The target is DNA-directed RNA polymerase subunit H from an unclassified Candidatus Micrarchaeota: MVGKGFKHFLLPRVELEKNPEAILKKLKLDSVKRLPRVKAEDPSLEGIECKPGDMVRVENKNPVTGLKEEYYRVVVE

The starting binder is an antibody Fv: VH: QVQLVQSGAEVKKPGASVKVSCKAFGYTSPDHIIHWVRQAPGQGLEWVGWIKFSSGKARYAQKFQGRVTMTRDTSISTAYMELSRLRSDDTAVYYCARNLDRMSSAPFGYWGQGTMVTVSS VL: DIQMTQSPSSVSASVGDRVTIACQASQSIDDYLNWYQQRPGKAPQLLIYKASTLQSGVPSRFSGSGSGTDFTLTINSLQPEDFATYYCQQTGSGDLTFGGGTKLEIK

Here is the predicted structure of the unmutated complex.
Amino acid sequence: MVGKGFKHFLLPRVELEKNPEAILKKLKLDSVKRLPRVKAEDPSLEGIECKPGDMVRVENKNPVTGLKEEYYRVVVE
Amino acid sequence: QVQLVQSGAEVKKPGASVKVSCKAFGYTSPDHIIHWVRQAPGQGLEWVGWIKFSSGKARYAQKFQGRVTMTRDTSISTAYMELSRLRSDDTAVYYCARNLDRMSSAPFGYWGQGTMVTVSS
Amino acid sequence: DIQMTQSPSSVSASVGDRVTIACQASQSIDDYLNWYQQRPGKAPQLLIYKASTLQSGVPSRFSGSGSGTDFTLTINSLQPEDFATYYCQQTGSGDLTFGGGTKLEIK
């Protein structure tokens, strides 16, 4: 069902967050452990050499509105 | 300062295999990604694939699937690219390069000097 | 795969000229676009990343712009060391791909 050309808007873009402490401050969290988790082997992290505890920024576009939505996750084993 | 030093030039016959090495020197995190890029004489740059140095997981360009294998030896900070079933149009300079960050989407900030692989009948 | 079309394939210019090189992606790559310079006989060197950010040590006469599918590299006031081949590269989706290159020659 999912093909590269047709399903691109369903695959989130993921980047390693370079300033996790700034994000924690913005979100008013005292630790990355408060964030929702993503496994290091998750397919969305293929292009990232992940370590447990890394913060990643997940970016989705709403397929109906086109609006960009950003979420943060912590990498776990 | 990070430096990437590659193995020397190779001359091969069609049907053979070649294995090129890329050794990293200088201060470097073990959590980096090594890319391989080739350039045929007078031609442009062509991405071959990447290997995550820490995990050893790799991704190969579709064109090279089934013919290329990338490996690494963390104890000597060295990445390898092996290309099998060589043909004359595999003649090229093969570069290794490293991302500036732990993401394959980051730019290639460090490049090896290149390894000429010549495939002649 | 995303195809990167680079134009022109070559350009002749004089020292002091302004040159603009275009790069077009077959689909949106947001700002996941890098520019490299390659002098003859040398490995490529990073000039610009994320479409418009100059790498450390790159002269300010180089600039990049664009997002989505259309990107440009501009060199203001060409210097003798700028005569080289320039490549764009997308890292935004799938396999990484380079443009075909633009050879900048002295007139």
């Amino acid at each position: 069902m999912v093909g590269k050309g047709f399903k691109h808007f369903l695959l989130p873009r993921v980047e390693l967050e370079k300033n996790p402490e700034a994000i924690l401050k913005k979100l008013k969290l005292d630790s990355v452990k408060r964030l929702p988790r993503v496994k290091a082997e998750d397919p969305s992290l293929e292009g990232i050499e992940c370590k447990p505890g890394d913060m990643v920024r997940v970016e989705n576009k709403n397929p109906v509105t086109g609006l960009k939505e950003e979420y943060y996750r912590v990498v776990v084993e | 300062q990070v430096q990437l030093v590659q193995s020397g030039a190779e001359v091969k016959k069609p049907g053979a295999s070649v294995k090129v090495s890329c050794k990293a020197f200088g201060y470097t995190s073990p959590d980096h990604i090594i890319h391989w890029v080739r350039q045929a004489p007078g031609q442009g740059l062509e991405w071959v694939g990447w290997i995550k140095f820490s995990s050893g997981k790799a991704r190969y360009a579709q064109k090279f699937q089934g013919r290329v294998t990338m490996t690494r030896d963390t104890s000597i900070s060295t990445a390898y690219m092996e290309l099998s079933r060589l043909r004359s149009d595999d003649t090229a300079v093969y570069y290794c390069a490293r991302n500036l960050d732990r993401m394959s989407s980051a730019p290639f900030g460090y490049w090896g000097q290149g390894t000429m692989v010549t495939v002649s009948s | 795969d995303i195809q990167m079309t680079q134009s022109p394939s070559s350009v002749s210019a004089s020292v002091g000229d302004r040159v603009t090189i275009a790069c077009q992606a077959s689909q949106s790559i947001d700002d996941y676009l890098n520019w490299y310079q390659q002098r003859p006989g040398k490995a490529p060197q990073l000039l610009i990343y994320k479409a418009s950010t100059l790498q450390s040590g790159v002269p300010s006469r180089f600039s990049g712009s664009g997002s989505g599918t259309d990107f440009t590299l501009t060199i203001n006031s060409l210097q003798p060391e700028d005569f080289a081949t320039y490549y764009c590269q997308q890292t935004g989706s799938g396999d990484l791909t380079f443009g075909g290159g633009t050879k900048l020659e002295i007139k």

Numbering runs sequentially along each chain, without an antibody numbering scheme, and binder residues are marked heavy or light. The site centers on a target loop, L45 to P52, that presents acidic E46 and E49, basic K51 and exposed backbone. The heavy CDRs meet this loop, while the light chain lies against target R13 and E15 on a nearby strand.

All the effects described here come from evaluating the interface in predicted structures, so neither contacts nor outcomes are measured. Each candidate is built on and compared with the reference, the best design so far, beginning with the starting Fv.

The first candidate is heavy D31R + S54V. Heavy D31 forms a salt bridge with target K51, and heavy S54 rests on target E49, hydrogen bonding to it through the backbone. The modelled interface deteriorates sharply, and no reliable pose emerges. An arginine facing target K51 probably turns attraction into repulsion, though the valine may also contribute.

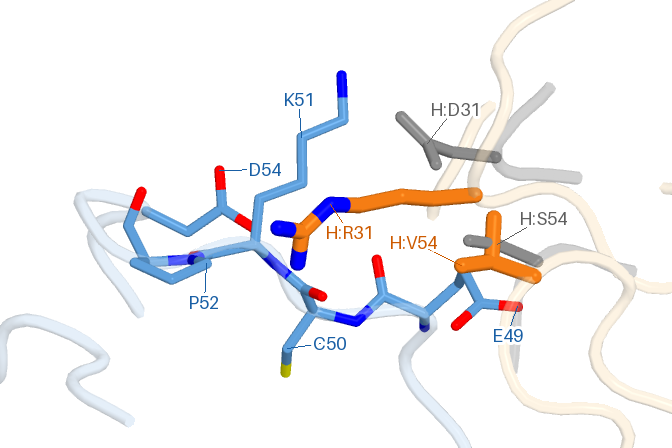
Heavy D31R + S54V on the reference pose near target E49 and K51, with old side chains gray, new ones orange and target residues blue. Here and below, any dashes link polar atoms that lie close in one sampled model; the discussion ignores those that don't recur across predictions.

In heavy S104G + light G92S, the serine being replaced sits against target G47 and bonds to its backbone, while the glycine's backbone bonds to target R13. The result is a large deterioration, with no dependable placement of the binder. Glycine may make CDR-H3 too flexible, but the two mutations cannot be separated here.

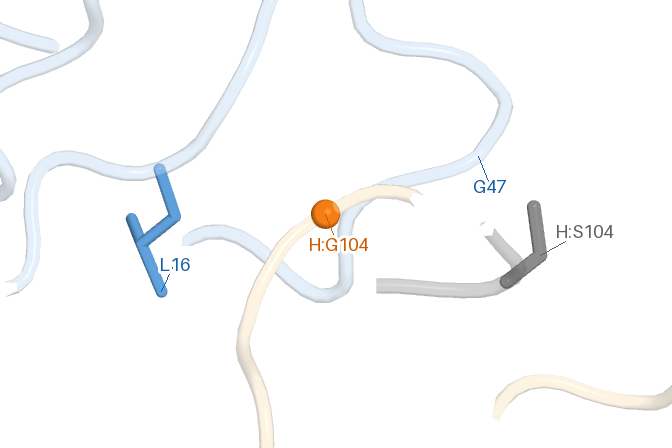
Heavy S104G on the reference pose, beside target L16 and G47.

Heavy D31F + S104E replaces the partners of target K51 and G47, respectively. The modelled interface deteriorates severely and the pose is uncertain. Phenylalanine cannot form a salt bridge, and glutamate plausibly crowds an already acidic loop.

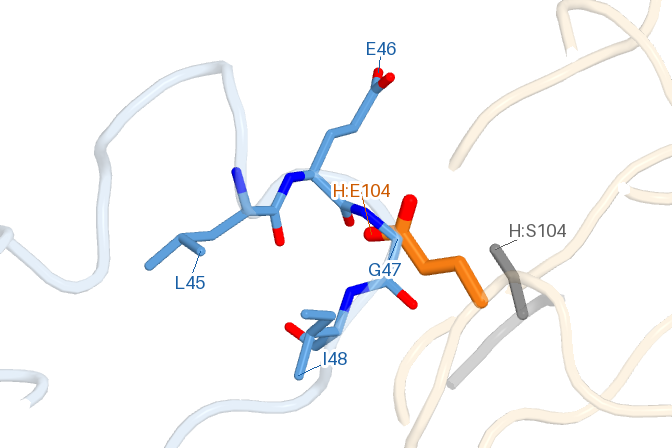
Heavy S104E on the reference pose, beside target L45 to I48.

Next comes heavy M103D + light G92D. The methionine lies against target E15, L16 and I48, and the glycine bonds to target R13. The modelled interface deteriorates, leaving no trustworthy contacts to inspect. One likely cost is placing a carboxylate against hydrophobic side chains and a glutamate.

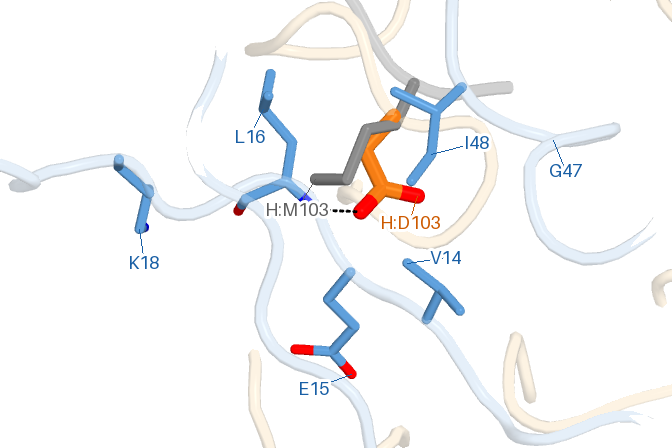
Heavy M103D among target E15, L16, K18 and I48.

Light G92Y changes only the glycine whose backbone bonds to target R13. The modelled interface improves, and this candidate becomes the reference. Tyrosine keeps the bond and also lies against the arginine. The added contact surface apparently outweighs the loss of a salt bridge between light D30 and target R13.

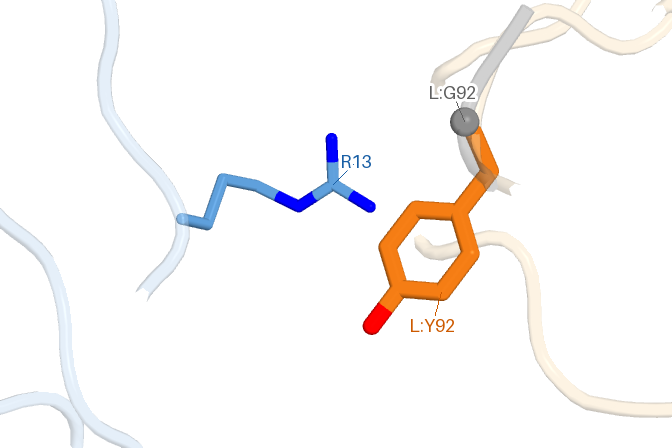
Light G92Y beside target R13.

Heavy S104G + light S93D alters the serine bonded to target G47 and another that only grazes target R13. The modelled interface deteriorates greatly, without a settled pose. Both candidates containing heavy S104G fare alike, which casts suspicion on the glycine without isolating it.

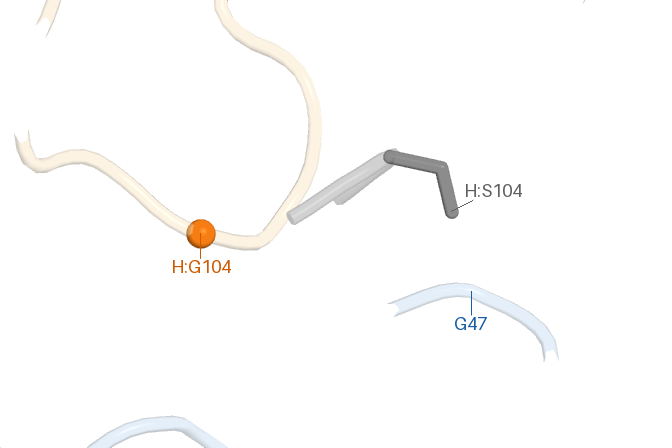
Heavy S104G on the reference pose, next to target G47.

In heavy P30T + S54M, the proline has no consistent target contact, and the serine touches target E49. The modelled interface improves, so both mutations enter the reference. The threonine likewise makes no lasting contact, the methionine repeats the serine's interactions, and heavy K52 stops resting on target I48. These contacts do not explain the gain.

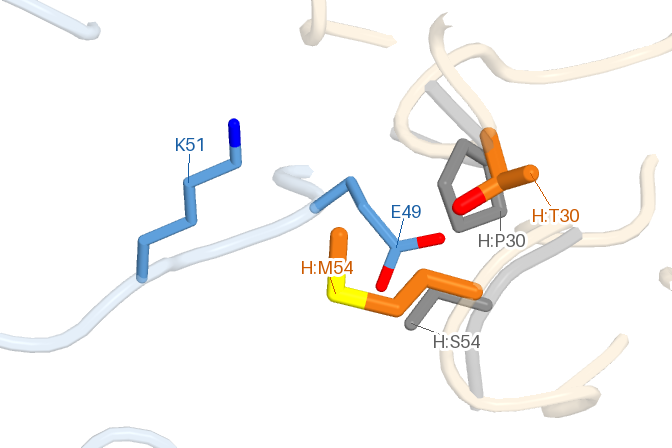
Heavy P30T + S54M with target E49 and K51.

Heavy D31K reverses the charge of the aspartate paired with target K51. A large deterioration follows, and the binder cannot be placed with confidence. This single mutation shows that the position matters. Loss of the salt bridge would fit lysine, arginine and phenylalanine alike, with repulsion a further cost for the basic residues.

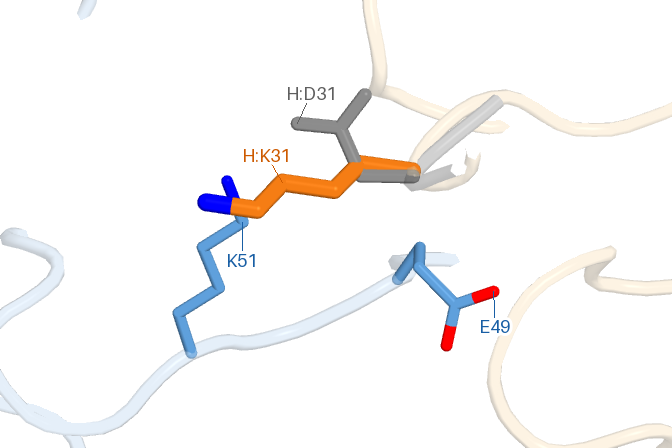
Heavy D31K on the reference pose, near target E49 and K51.

Heavy S104F puts an aromatic ring where serine meets the backbone of target G47. The modelled interface deteriorates steeply, and no clear pose remains. Backbones must come close to hydrogen bond, so there is probably little room for a bulky side chain.

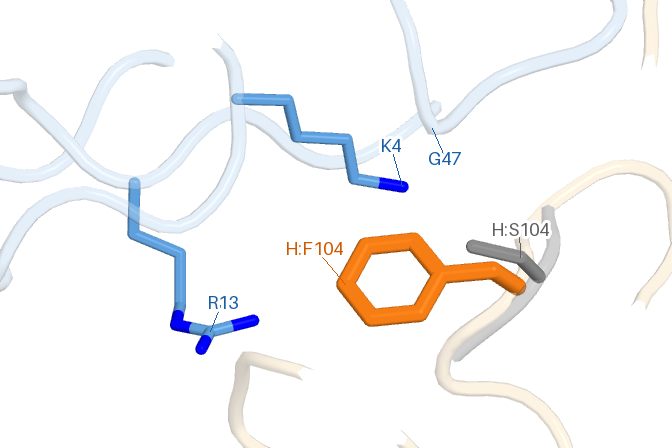
Heavy S104F with target K4, R13 and G47.

Consider heavy K52I + R59K. The lysine bonds to the backbone of target E46 and I48 and touches E49, while the arginine forms a salt bridge with target E46 and lies near target K4. The modelled interface deteriorates markedly, with the pose unresolved. Isoleucine has no side-chain donor for backbone carbonyls, and lysine may not reproduce arginine's geometry. Either could be responsible.

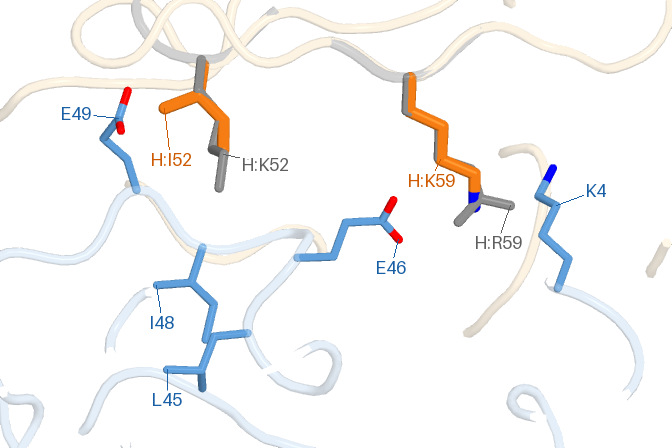
Heavy K52I + R59K on the reference pose, near target E46, I48 and E49.

Heavy F53T + S55R changes two residues that hydrogen bond to target E49, the phenylalanine through its backbone and the serine through its hydroxyl as well. Here the modelled interface improves, and the pair is carried forward. The backbone bonds persist, and heavy R55 forms salt bridges with target E41, E49 and E77 and bonds to the backbone of target C50. Heavy R102 also settles against target E49. A long cation reaching into an acidic cluster is the likeliest explanation, although the threonine's share is unknown.

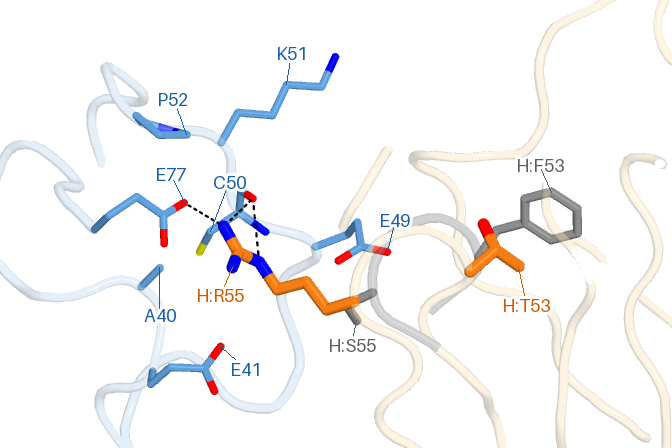
Heavy F53T + S55R with target E41, E49, C50 and E77.

In heavy I33R + T53K, the isoleucine leans on target E49 and the threonine's backbone bonds to it. The modelled interface deteriorates substantially. Heavy K53 retains its bond, but heavy R33 engages target G47 instead, and heavy M54, R55 and R102 lose backbone bonds to target E49. The mutations seem to disturb the fit around this glutamate.

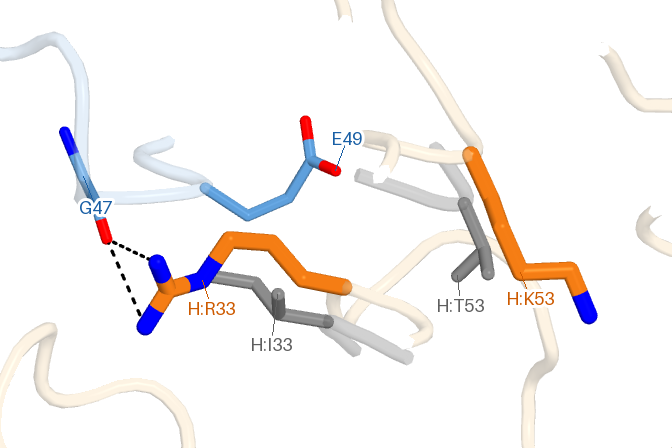
Heavy I33R + T53K with target G47 and E49.

Heavy I33D + M54R replaces two residues lying against target E49, with the methionine also bonding to it through the backbone. The deterioration is large, and the pose shifts. Heavy D33 touches and bonds to target E49 but brings a like charge close, as heavy R54 does beside target K51. Heavy T53 and R55 lose their backbone bonds to target E49. Repulsion at either mutated position could drive the rearrangement.

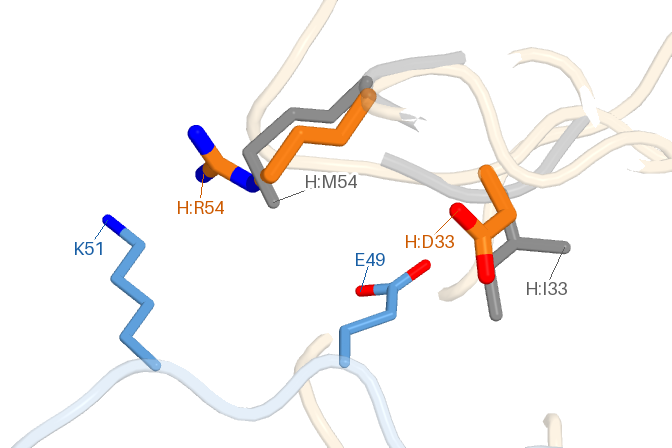
Heavy I33D + M54R near target E49 and K51, with the reference laid onto the new pose.

Heavy I33N exchanges the isoleucine against target E49 for a polar residue of similar size. The modelled interface deteriorates sharply. Asparagine leaves target E49 and bonds to the backbone of target G47. CDR-H3 gains contacts with target E15 and K18, but heavy K52 loses its bond to target E46 and heavy R55 its backbone bond to target E49. Taken with the arginine and aspartate variants, this suggests that nonpolar packing at heavy 33 keeps the target loop aligned.

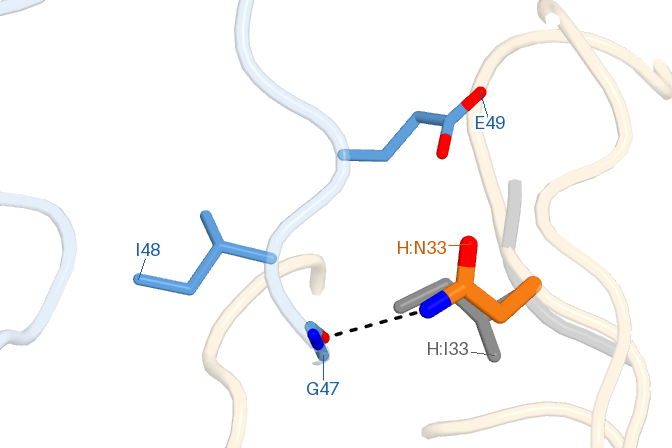
Heavy I33N beside target G47, I48 and E49.

Heavy R55S + light Y92D removes the arginine in the target's acidic cluster and the ring against target R13. The modelled interface deteriorates. Serine still bonds to target E49, and light D92 and D30 both form salt bridges with target R13. These new pairs apparently do not repay the combined loss of the arginine's network and the tyrosine's packing.

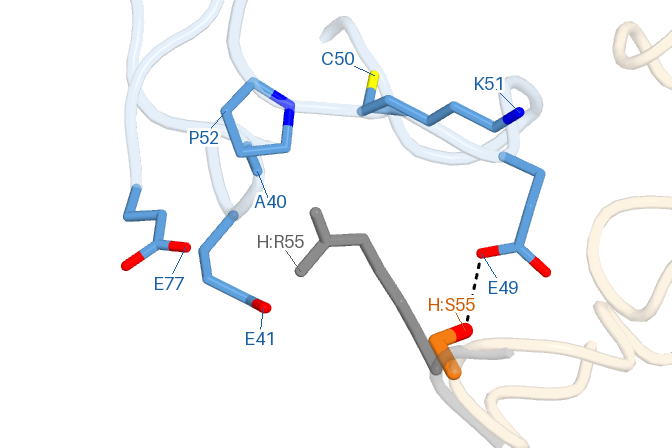
Heavy R55S with target E41, E49, C50 and E77.

Heavy S104A removes the hydroxyl that bonds to the backbone of target G47. The modelled interface is essentially unchanged, and the reference keeps serine. Alanine preserves both the packing and the backbone-to-backbone bond. The hydroxyl therefore looks dispensable, and the position seems to need a small side chain, which glycine, glutamate and phenylalanine do not offer.

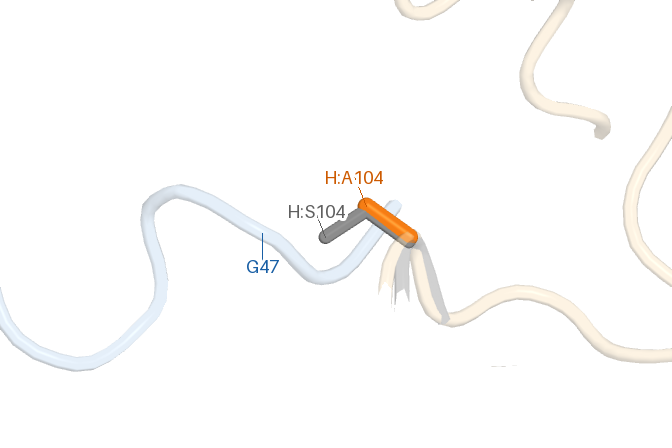
Heavy S104A beside target G47.

In heavy R59S + M103L, the arginine pairs with target E46 and the methionine covers target E15 and L16. The modelled interface deteriorates greatly. Serine touches target K4, and heavy K57 takes over the pairing with target E46. Leucine keeps the methionine's contacts and adds target I48, while light Y32 no longer rests on target E15. Losing the arginine is a plausible cause, since both candidates that replace it fare poorly, but neither changes it alone.

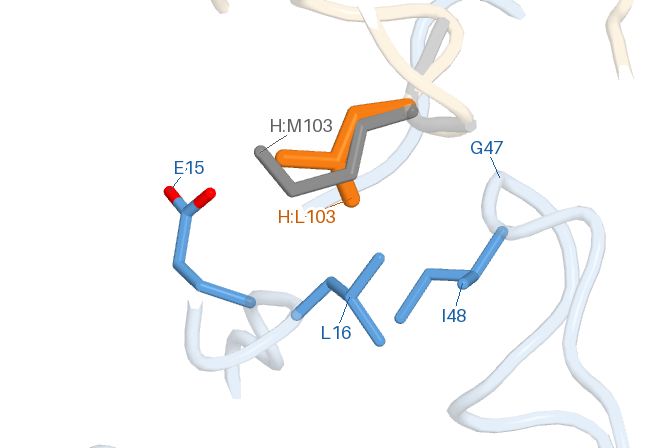
Heavy M103L with target E15, L16 and I48.

The best design overall carries heavy P30T + F53T + S54M + S55R and light G92Y. Its modelled interface is greatly improved over the start and is predicted with moderate confidence.

Its sequence is: VH: QVQLVQSGAEVKKPGASVKVSCKAFGYTSTDHIIHWVRQAPGQGLEWVGWIKTMRGKARYAQKFQGRVTMTRDTSISTAYMELSRLRSDDTAVYYCARNLDRMSSAPFGYWGQGTMVTVSS VL: DIQMTQSPSSVSASVGDRVTIACQASQSIDDYLNWYQQRPGKAPQLLIYKASTLQSGVPSRFSGSGSGTDFTLTINSLQPEDFATYYCQQTYSGDLTFGGGTKLEIK

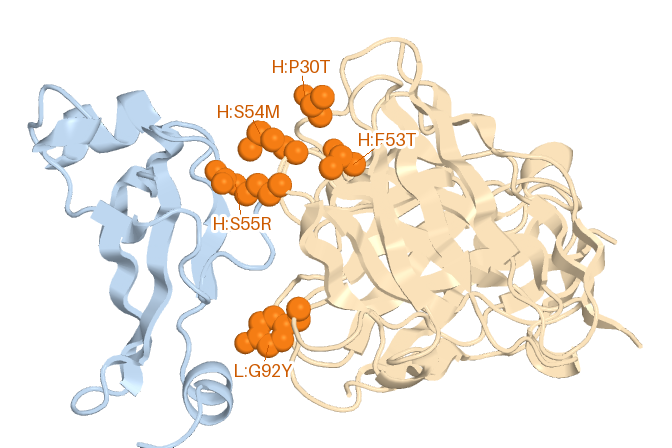
The final complex, with the target pale blue, the binder pale orange and side chains that differ from the start shown as orange spheres.

The predictions favor a binder that holds the backbone of target E46 to C50 and complements the charges around it. Target E49 is the hub, receiving backbone bonds from heavy 53 to 55 and nonpolar packing from heavy I33. Long basic side chains appear to suit heavy 52 for the loop's carbonyls, heavy 55 for target E41, E49 and E77, and heavy 59 for target E46. Heavy 31 is best left acidic, facing target K51, and heavy 104 small, as serine or alanine. Along the strand, the models favor an aromatic ring at light 92 against target R13 and, less certainly, a hydrophobic residue at heavy 103. Heavy W50, heavy R102 and light Y32 also make contacts, but their preferences are untested.

The predictions argue against a positive charge at heavy 31, polar or charged residues at heavy 33, and bulk, or probably glycine, at heavy 104. They also suggest that a new hydrogen bond is a poor trade when it pulls the binder's backbone away from target E49.